# A two-helix minibinder against a Pseudovibrio acetyltransferase

The target was a GNAT family acetyltransferase from Pseudovibrio, possibly a single domain of the protein. Its site comprised strands and adjoining loops, with aromatic and aliphatic side chains set among charged ones.

Target sequence: MRVSFRSIPAVLTYNLRQSVLWPDSPIERVKVPKDEQALHIGAYEGENLIGVGSFFSDLPFVRLRKLAVLPEKQGCGVGSRLIRFAASQPDLQKAEQLWCDARQDAVLFYQRLGFRIEGDTFEKSGVVYVRALAEISALSQCPSLSGQSF

Starting sequence of the 73-residue binder: SEEELEEAARAAALREFRELLERAFAEEMERRRARGEPLGEAEQAEYFRRLVYRLYRELFRLFDEALERRRRQ

Computed backbone of the complex, before any changes:
Amino acid sequence: MRVSFRSIPAVLTYNLRQSVLWPDSPIERVKVPKDEQALHIGAYEGENLIGVGSFFSDLPFVRLRKLAVLPEKQGCGVGSRLIRFAASQPDLQKAEQLWCDARQDAVLFYQRLGFRIEGDTFEKSGVVYVRALAEISALSQCPSLSGQSF
Amino acid sequence: SEEELEEAARAAALREFRELLERAFAEEMERRRARGEPLGEAEQAEYFRRLVYRLYRELFRLFDEALERRRRQ
């Protein structure tokens, strides 16, 4: 599967955020504060948008929000490659740490990518989360993108 | 909305953390200068990176405290 990554406008993230993360919510519910100021990365298979993730800079940190990959494309490394691509971008290179509120059922994904789990679990709207952090320099030192295959 | 309240609390806590971070960095640079052992630019950047790594748990504590205070008001 050949996947490419590029910066996209916030508006292009909304349908995939809705369908993957909150399928029963109106699309206005999937927008987040400061969306126009964030770096949004889209993962494409050909012309098809199959994954998104949004990176909000607040130096010395960047917050990852709304990482979503189409269910039929999950388990193929798309999410991890999206994060590594974002970590190599100039906007993220200005920061030291990338962090997110990780769903408990995604902790292993983040740990395999090199995130550390910190603090106690917490609950938001019935879903259990924990904070995960990684050094952006470590994420950006991944193998060459030309060698990506799944 | 609850999302907007969380964002405001996190922004406030991050401002406090940046002040703590900047003060700790400046104090160490001054201590080193006073000893005649100032760091070059690359060494300062590495020290700053390590300082952020050491202190990020304090940031999350500040997030939690700020969020708690807003919920109690």

All structures and outcomes here came from computation, and no affinity was measured. Each design was compared with its parent, the best binder up to that point. Residues belong to the binder unless assigned to the target.

## The first helix and the target's loops

In silico, changing arginine 18 to alanine lowered affinity. On the first helix, Arg18 had formed a salt bridge with target Asp58 and a hydrogen bond to the backbone of target Leu59. A methyl group can supply neither, and the variant had no reliable placement.

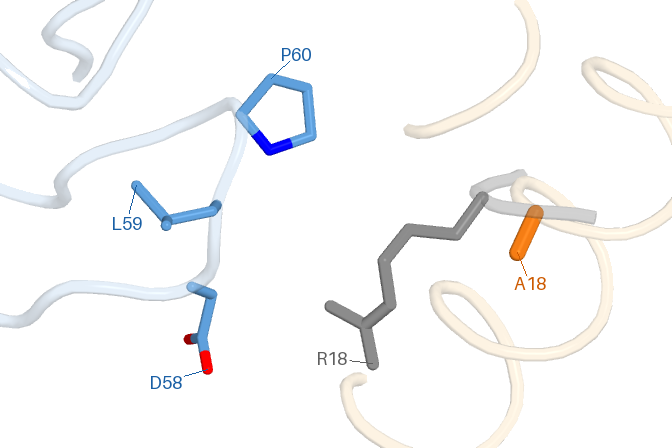
Arginine 18 to alanine, with the old side chain gray, the new one orange, and target Asp58, Leu59 and Pro60 blue. Throughout, dashed lines are the polar contacts of just the one model drawn; a bond that most other predictions lack is treated as absent in the text.

With glutamate 3 changed to tryptophan, the design was predicted to bind about as effectively as the parent. The indole kept the contact with target Pro33 but gave up a salt bridge to target Arg65. Elsewhere, Arg18 lost its salt bridge, while new packing, including Phe48 against target Pro60, may have compensated. The replacement was not kept.

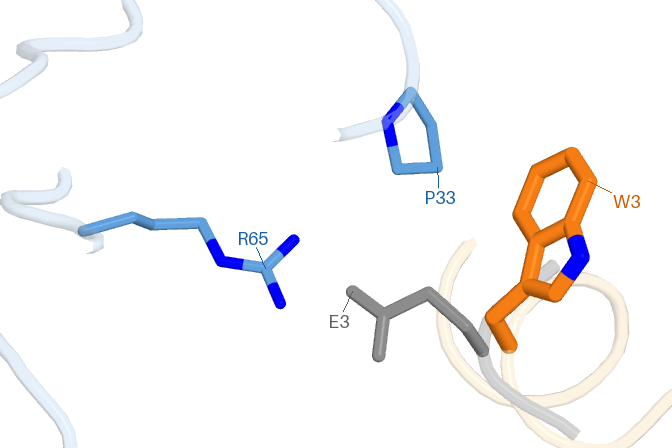
Glutamate 3 to tryptophan, beside target Pro33 and Arg65.

When leucine 21 to tyrosine and arginine 49 to asparagine were introduced together, predicted binding declined sharply. Leu21 had rested on target Pro60, while Arg49, on the second helix, had lain against target Glu96 and paired with target Glu135. No dependable complex emerged, and either added bulk or lost charge could have been responsible.

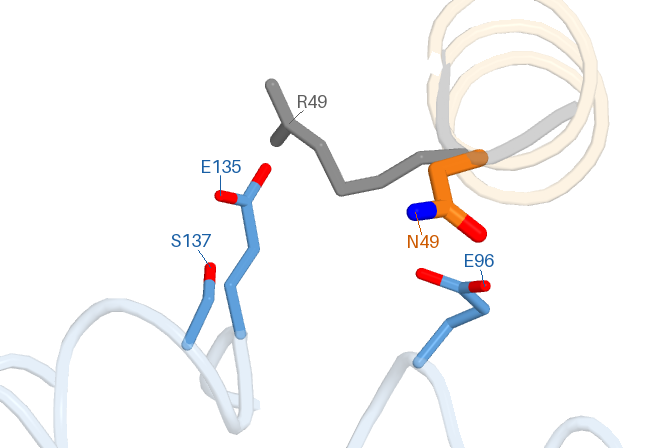
Arginine 49 to asparagine, overlaid on the parent's pose, with target Glu96, Glu135 and Ser137.

The modelled grip of the leucine 14 to isoleucine variant tightened, and it became the parent. Leucine had touched target Asp58 and Phe61. Isoleucine touched only the aspartate in this model, but nearby Phe17 gained contact with target Pro60. Branching closer to the backbone may have seated the first helix more favorably.

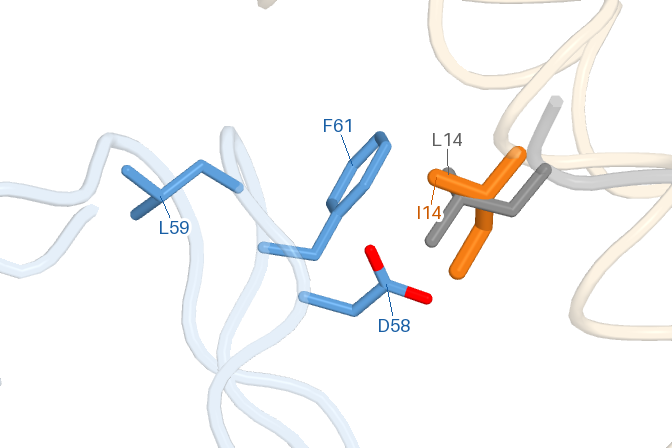
Leucine 14 to isoleucine, with target Asp58, Leu59 and Phe61.

If arginine 18 was changed to methionine, binding was expected to be far poorer. No convincing arrangement replaced the one in which arginine engaged target Asp58 and the Leu59 backbone. Together with alanine, this suggested that the position needed arginine's polar tip, for which length was no substitute.

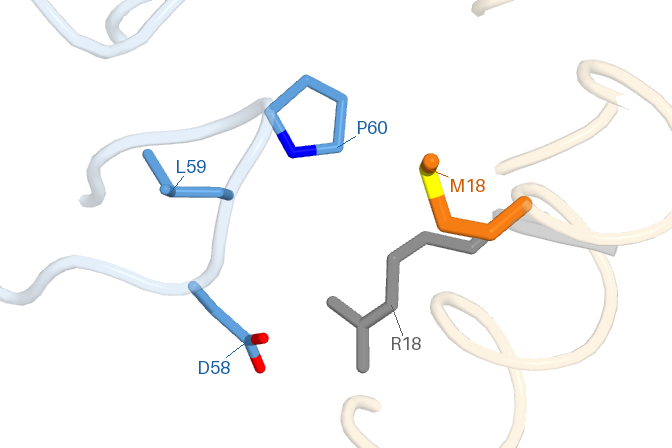
Arginine 18 to methionine, near target Asp58, Leu59 and Pro60.

## The aromatic face of the second helix

In silico, phenylalanine 63 to aspartate greatly lowered affinity and left the binding geometry uncertain. The ring, late in the second helix, had lain against target Arg131. Although aspartate could in principle pair with arginine, a broad packing surface apparently mattered more.

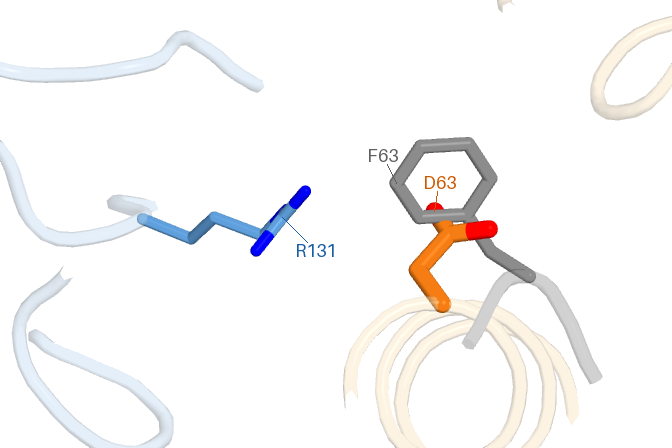
Phenylalanine 63 to aspartate, beside target Arg131.

As a variant of the parent, phenylalanine 48 to valine was a comparable binder by prediction and was not retained. The ring had leaned on target Glu96, whereas valine made no persistent contact, so that packing seemed dispensable.

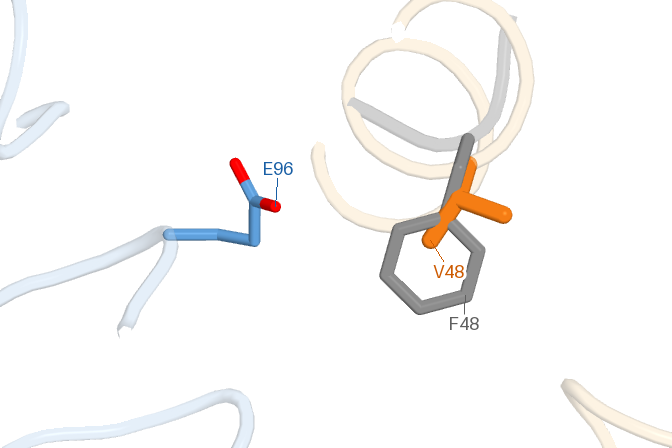
Phenylalanine 48 to valine, beside target Glu96.

When phenylalanine 60 was changed to tyrosine, computed binding declined steeply. Phe60 had sat against target Arg131 and Leu133. The added hydroxyl may have been crowded or buried without a partner, although the variant could not be placed well enough to tell.

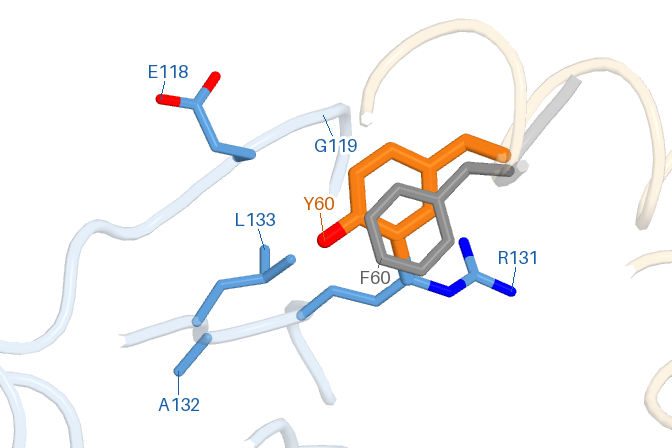
Phenylalanine 60 to tyrosine, with target Glu118, Arg131 and Leu133.

The predicted grip of the phenylalanine 48 to arginine variant neither tightened nor loosened appreciably, and the parent stood. Arginine lost the ring's contact with target Glu96 and formed no lasting salt bridge, despite its complementary charge.

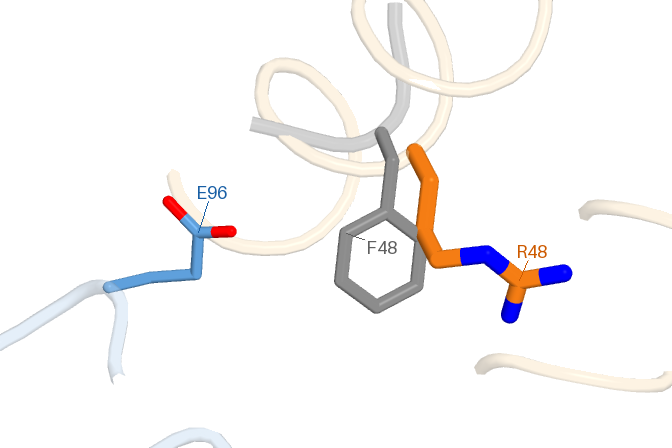
Phenylalanine 48 to arginine, near target Glu96.

If tyrosine 56 was changed to tryptophan, binding was expected to be much poorer. From the middle of the second helix, Tyr56 had contacted target Arg116, Glu118 and Leu133, hydrogen bonding to the first two. The variant lacked a trustworthy pose, plausibly because the larger indole could not reproduce those bonds.

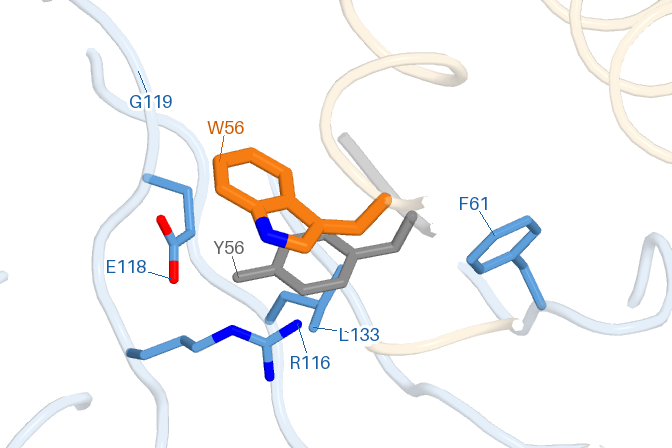
Tyrosine 56 to tryptophan, among target Phe61, Arg116, Glu118 and Leu133.

In silico, tyrosine 56 to histidine also lowered affinity greatly, leaving the complex ill defined. Histidine can form hydrogen bonds, but its shorter reach probably prevented it from both engaging target Arg116 and Glu118 and covering target Leu133.

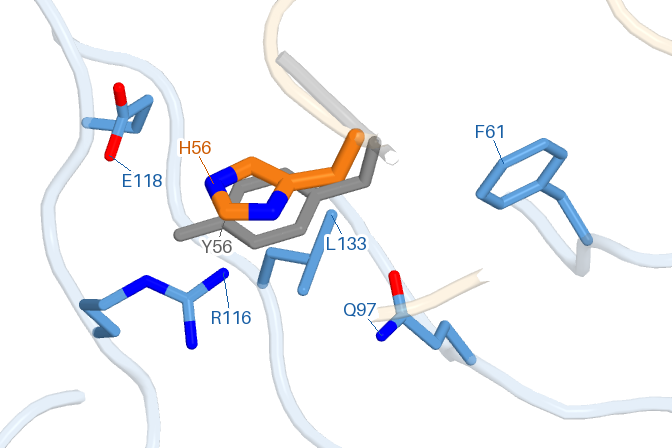
Tyrosine 56 to histidine, among target Phe61, Arg116, Glu118 and Leu133.

## The rim and center of the interface

The design combining alanine 12 to glutamate with phenylalanine 48 to tyrosine was a stronger predicted binder and became the parent. Position 12, on the first helix, had no stable target contact before or after, and Tyr48 lay against target Glu96 as phenylalanine had. Elsewhere, Arg10 exchanged packing against target Trp99 for a salt bridge to target Asp58. Neither replacement was tested alone, and their own contacts did not explain the gain.

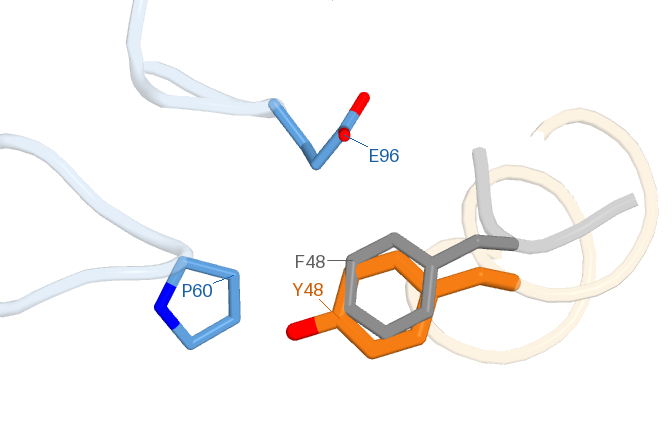
Phenylalanine 48 to tyrosine, with target Pro60 and Glu96.

When tyrosine 56 to tryptophan was introduced into this new parent, predicted binding again declined sharply. The indole still touched target Glu118 and Leu133, but lost tyrosine's hydrogen bond to that glutamate and its contact with target Phe61. The parent's contacts from Arg10 to target Asp58 and from Ile14 to target Phe61 also disappeared, suggesting a disturbance across both helices.

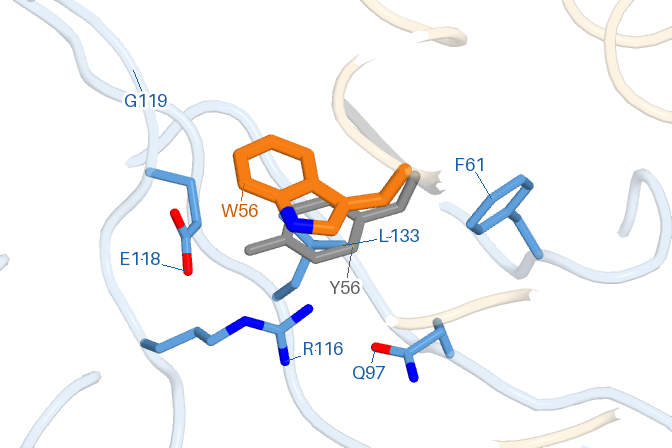
Tyrosine 56 to tryptophan, with target Phe61, Gln97, Arg116, Glu118 and Leu133.

The computed grip of the variant carrying leucine 59 to lysine and phenylalanine 60 to isoleucine loosened greatly, with no clear binding mode. The binder's Leu59 had covered target Phe61, and Phe60 had met target Trp99, Arg131 and Leu133. A charge in this nonpolar patch, the loss of a ring, or both could have accounted for the result.

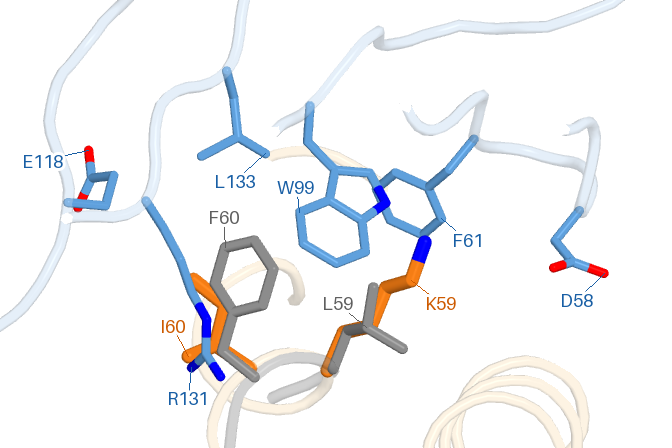
Leucine 59 to lysine and phenylalanine 60 to isoleucine, overlaid on the parent's pose, with target Phe61, Trp99, Arg131 and Leu133.

If tyrosine 53 was changed to phenylalanine, binding was expected to be poorer. This second-helix ring stayed against target Arg116 and even gained target Glu135, so local contacts offered little explanation. The cost may have arisen on the first helix, where Arg10 parted from target Asp58 and Ile14 from target Phe61.

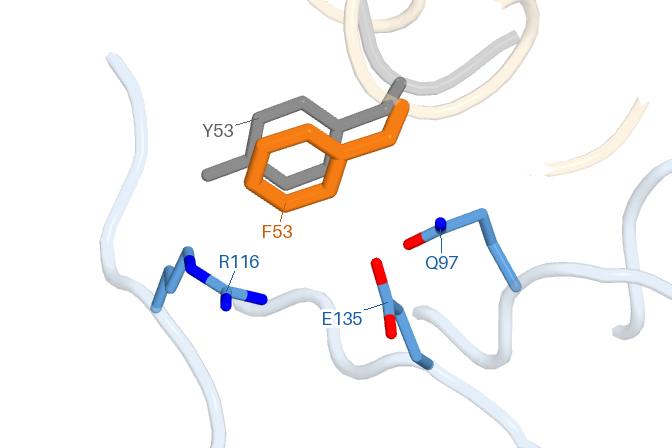
Tyrosine 53 to phenylalanine, with target Gln97, Arg116 and Glu135.

## Around target Asp58 and Pro60

In silico, arginine 10 to proline together with valine 52 to glycine greatly lowered affinity and gave no credible complex. Arg10 had paired with target Asp58, and Val52 had nestled among target Pro60, Phe61, Glu96 and Gln97. Besides removing those side chains, proline and glycine both tend to destabilize helices, so either could have done the damage.

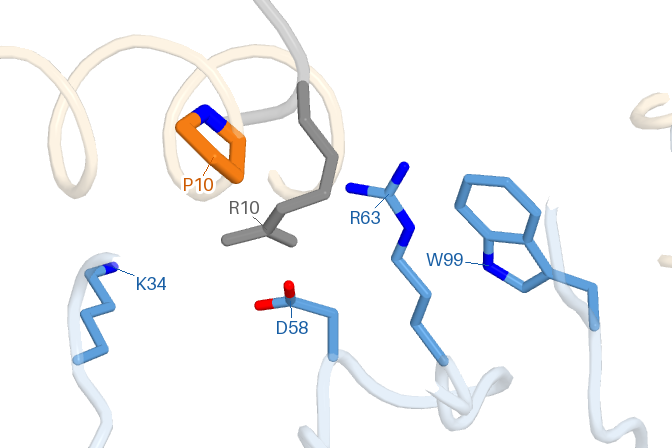
Arginine 10 to proline, overlaid on the parent's pose, with target Lys34, Asp58, Arg63 and Trp99.

As a variant of the parent, leucine 21 to tryptophan was a far weaker predicted binder and could not be positioned reliably. Leucine had only grazed target Pro60, but a light contact need not mean spare room. Crowding by a large ring would also fit the earlier design containing Tyr21.

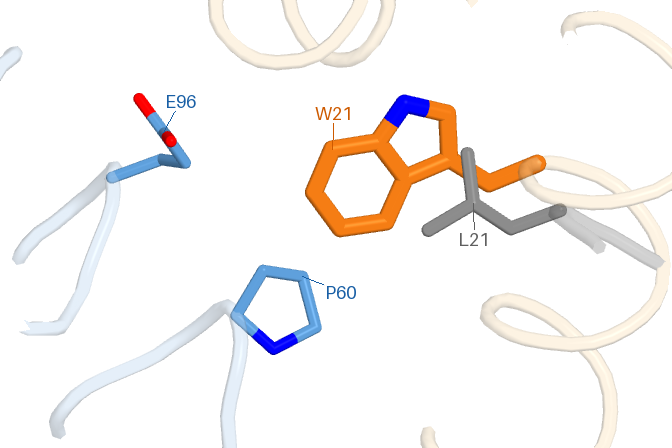
Leucine 21 to tryptophan, near target Pro60 and Glu96.

When arginine 10 was changed to tyrosine, predicted binding improved greatly, and the replacement was kept. Arginine had paired with target Asp58 but lay close to the like charges of target Lys34 and Arg63. Tyrosine packed against target Asp58 and Trp99 and hydrogen bonded to the latter, probably relieving repulsion while improving the fit. New salt bridges joined Glu3 to target Lys66 and Glu6 to target Arg65, and Arg57 gained packing against target Glu118.

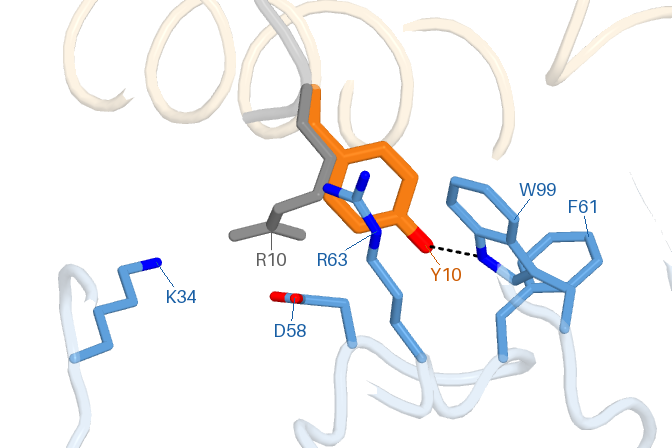
Arginine 10 to tyrosine, among target Lys34, Asp58, Phe61, Arg63 and Trp99.

## The interface as a whole

This last design was the best overall and was predicted to bind far better than the start. It carried arginine 10 to tyrosine, alanine 12 to glutamate, leucine 14 to isoleucine and phenylalanine 48 to tyrosine.

Final sequence: SEEELEEAAYAEAIREFRELLERAFAEEMERRRARGEPLGEAEQAEYYRRLVYRLYRELFRLFDEALERRRRQ

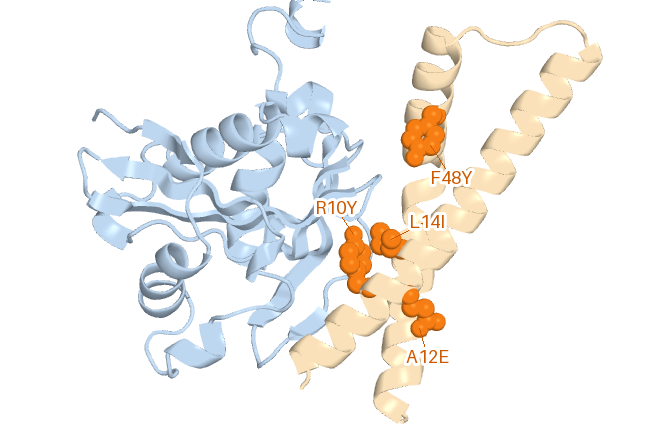
The final complex, with the target pale blue, the binder pale orange and side chains that differ from the start as orange spheres.

The predictions favored a binder that covered target Pro60, Phe61, Trp99 and Leu133 with nonpolar side chains, here Phe17, Leu21, Val52, Leu59, Phe60 and Phe63, with isoleucine preferred to leucine at neighboring position 14. They also favored well-placed hydrogen bonds, from Tyr10 to target Trp99, Tyr56 to target Glu118 and Arg18 to the backbone of target Leu59, along with tyrosine over phenylalanine at position 53. Around this center, Glu3, Glu6, Glu7 and Asp64 met the target's basic residues, while Arg49 and Arg57 met acidic ones.

Positions 3 and 48 tolerated the replacements tried. The predictions disfavored arginine at position 10 relative to tyrosine, nonpolar residues at 18, a large ring at 21, tryptophan or histidine at 56, an added hydroxyl at 60 and aspartate at 63. Proline at 10, asparagine at 49, glycine at 52, lysine at 59 and isoleucine at 60 also looked unfavorable, although each was seen only alongside another replacement.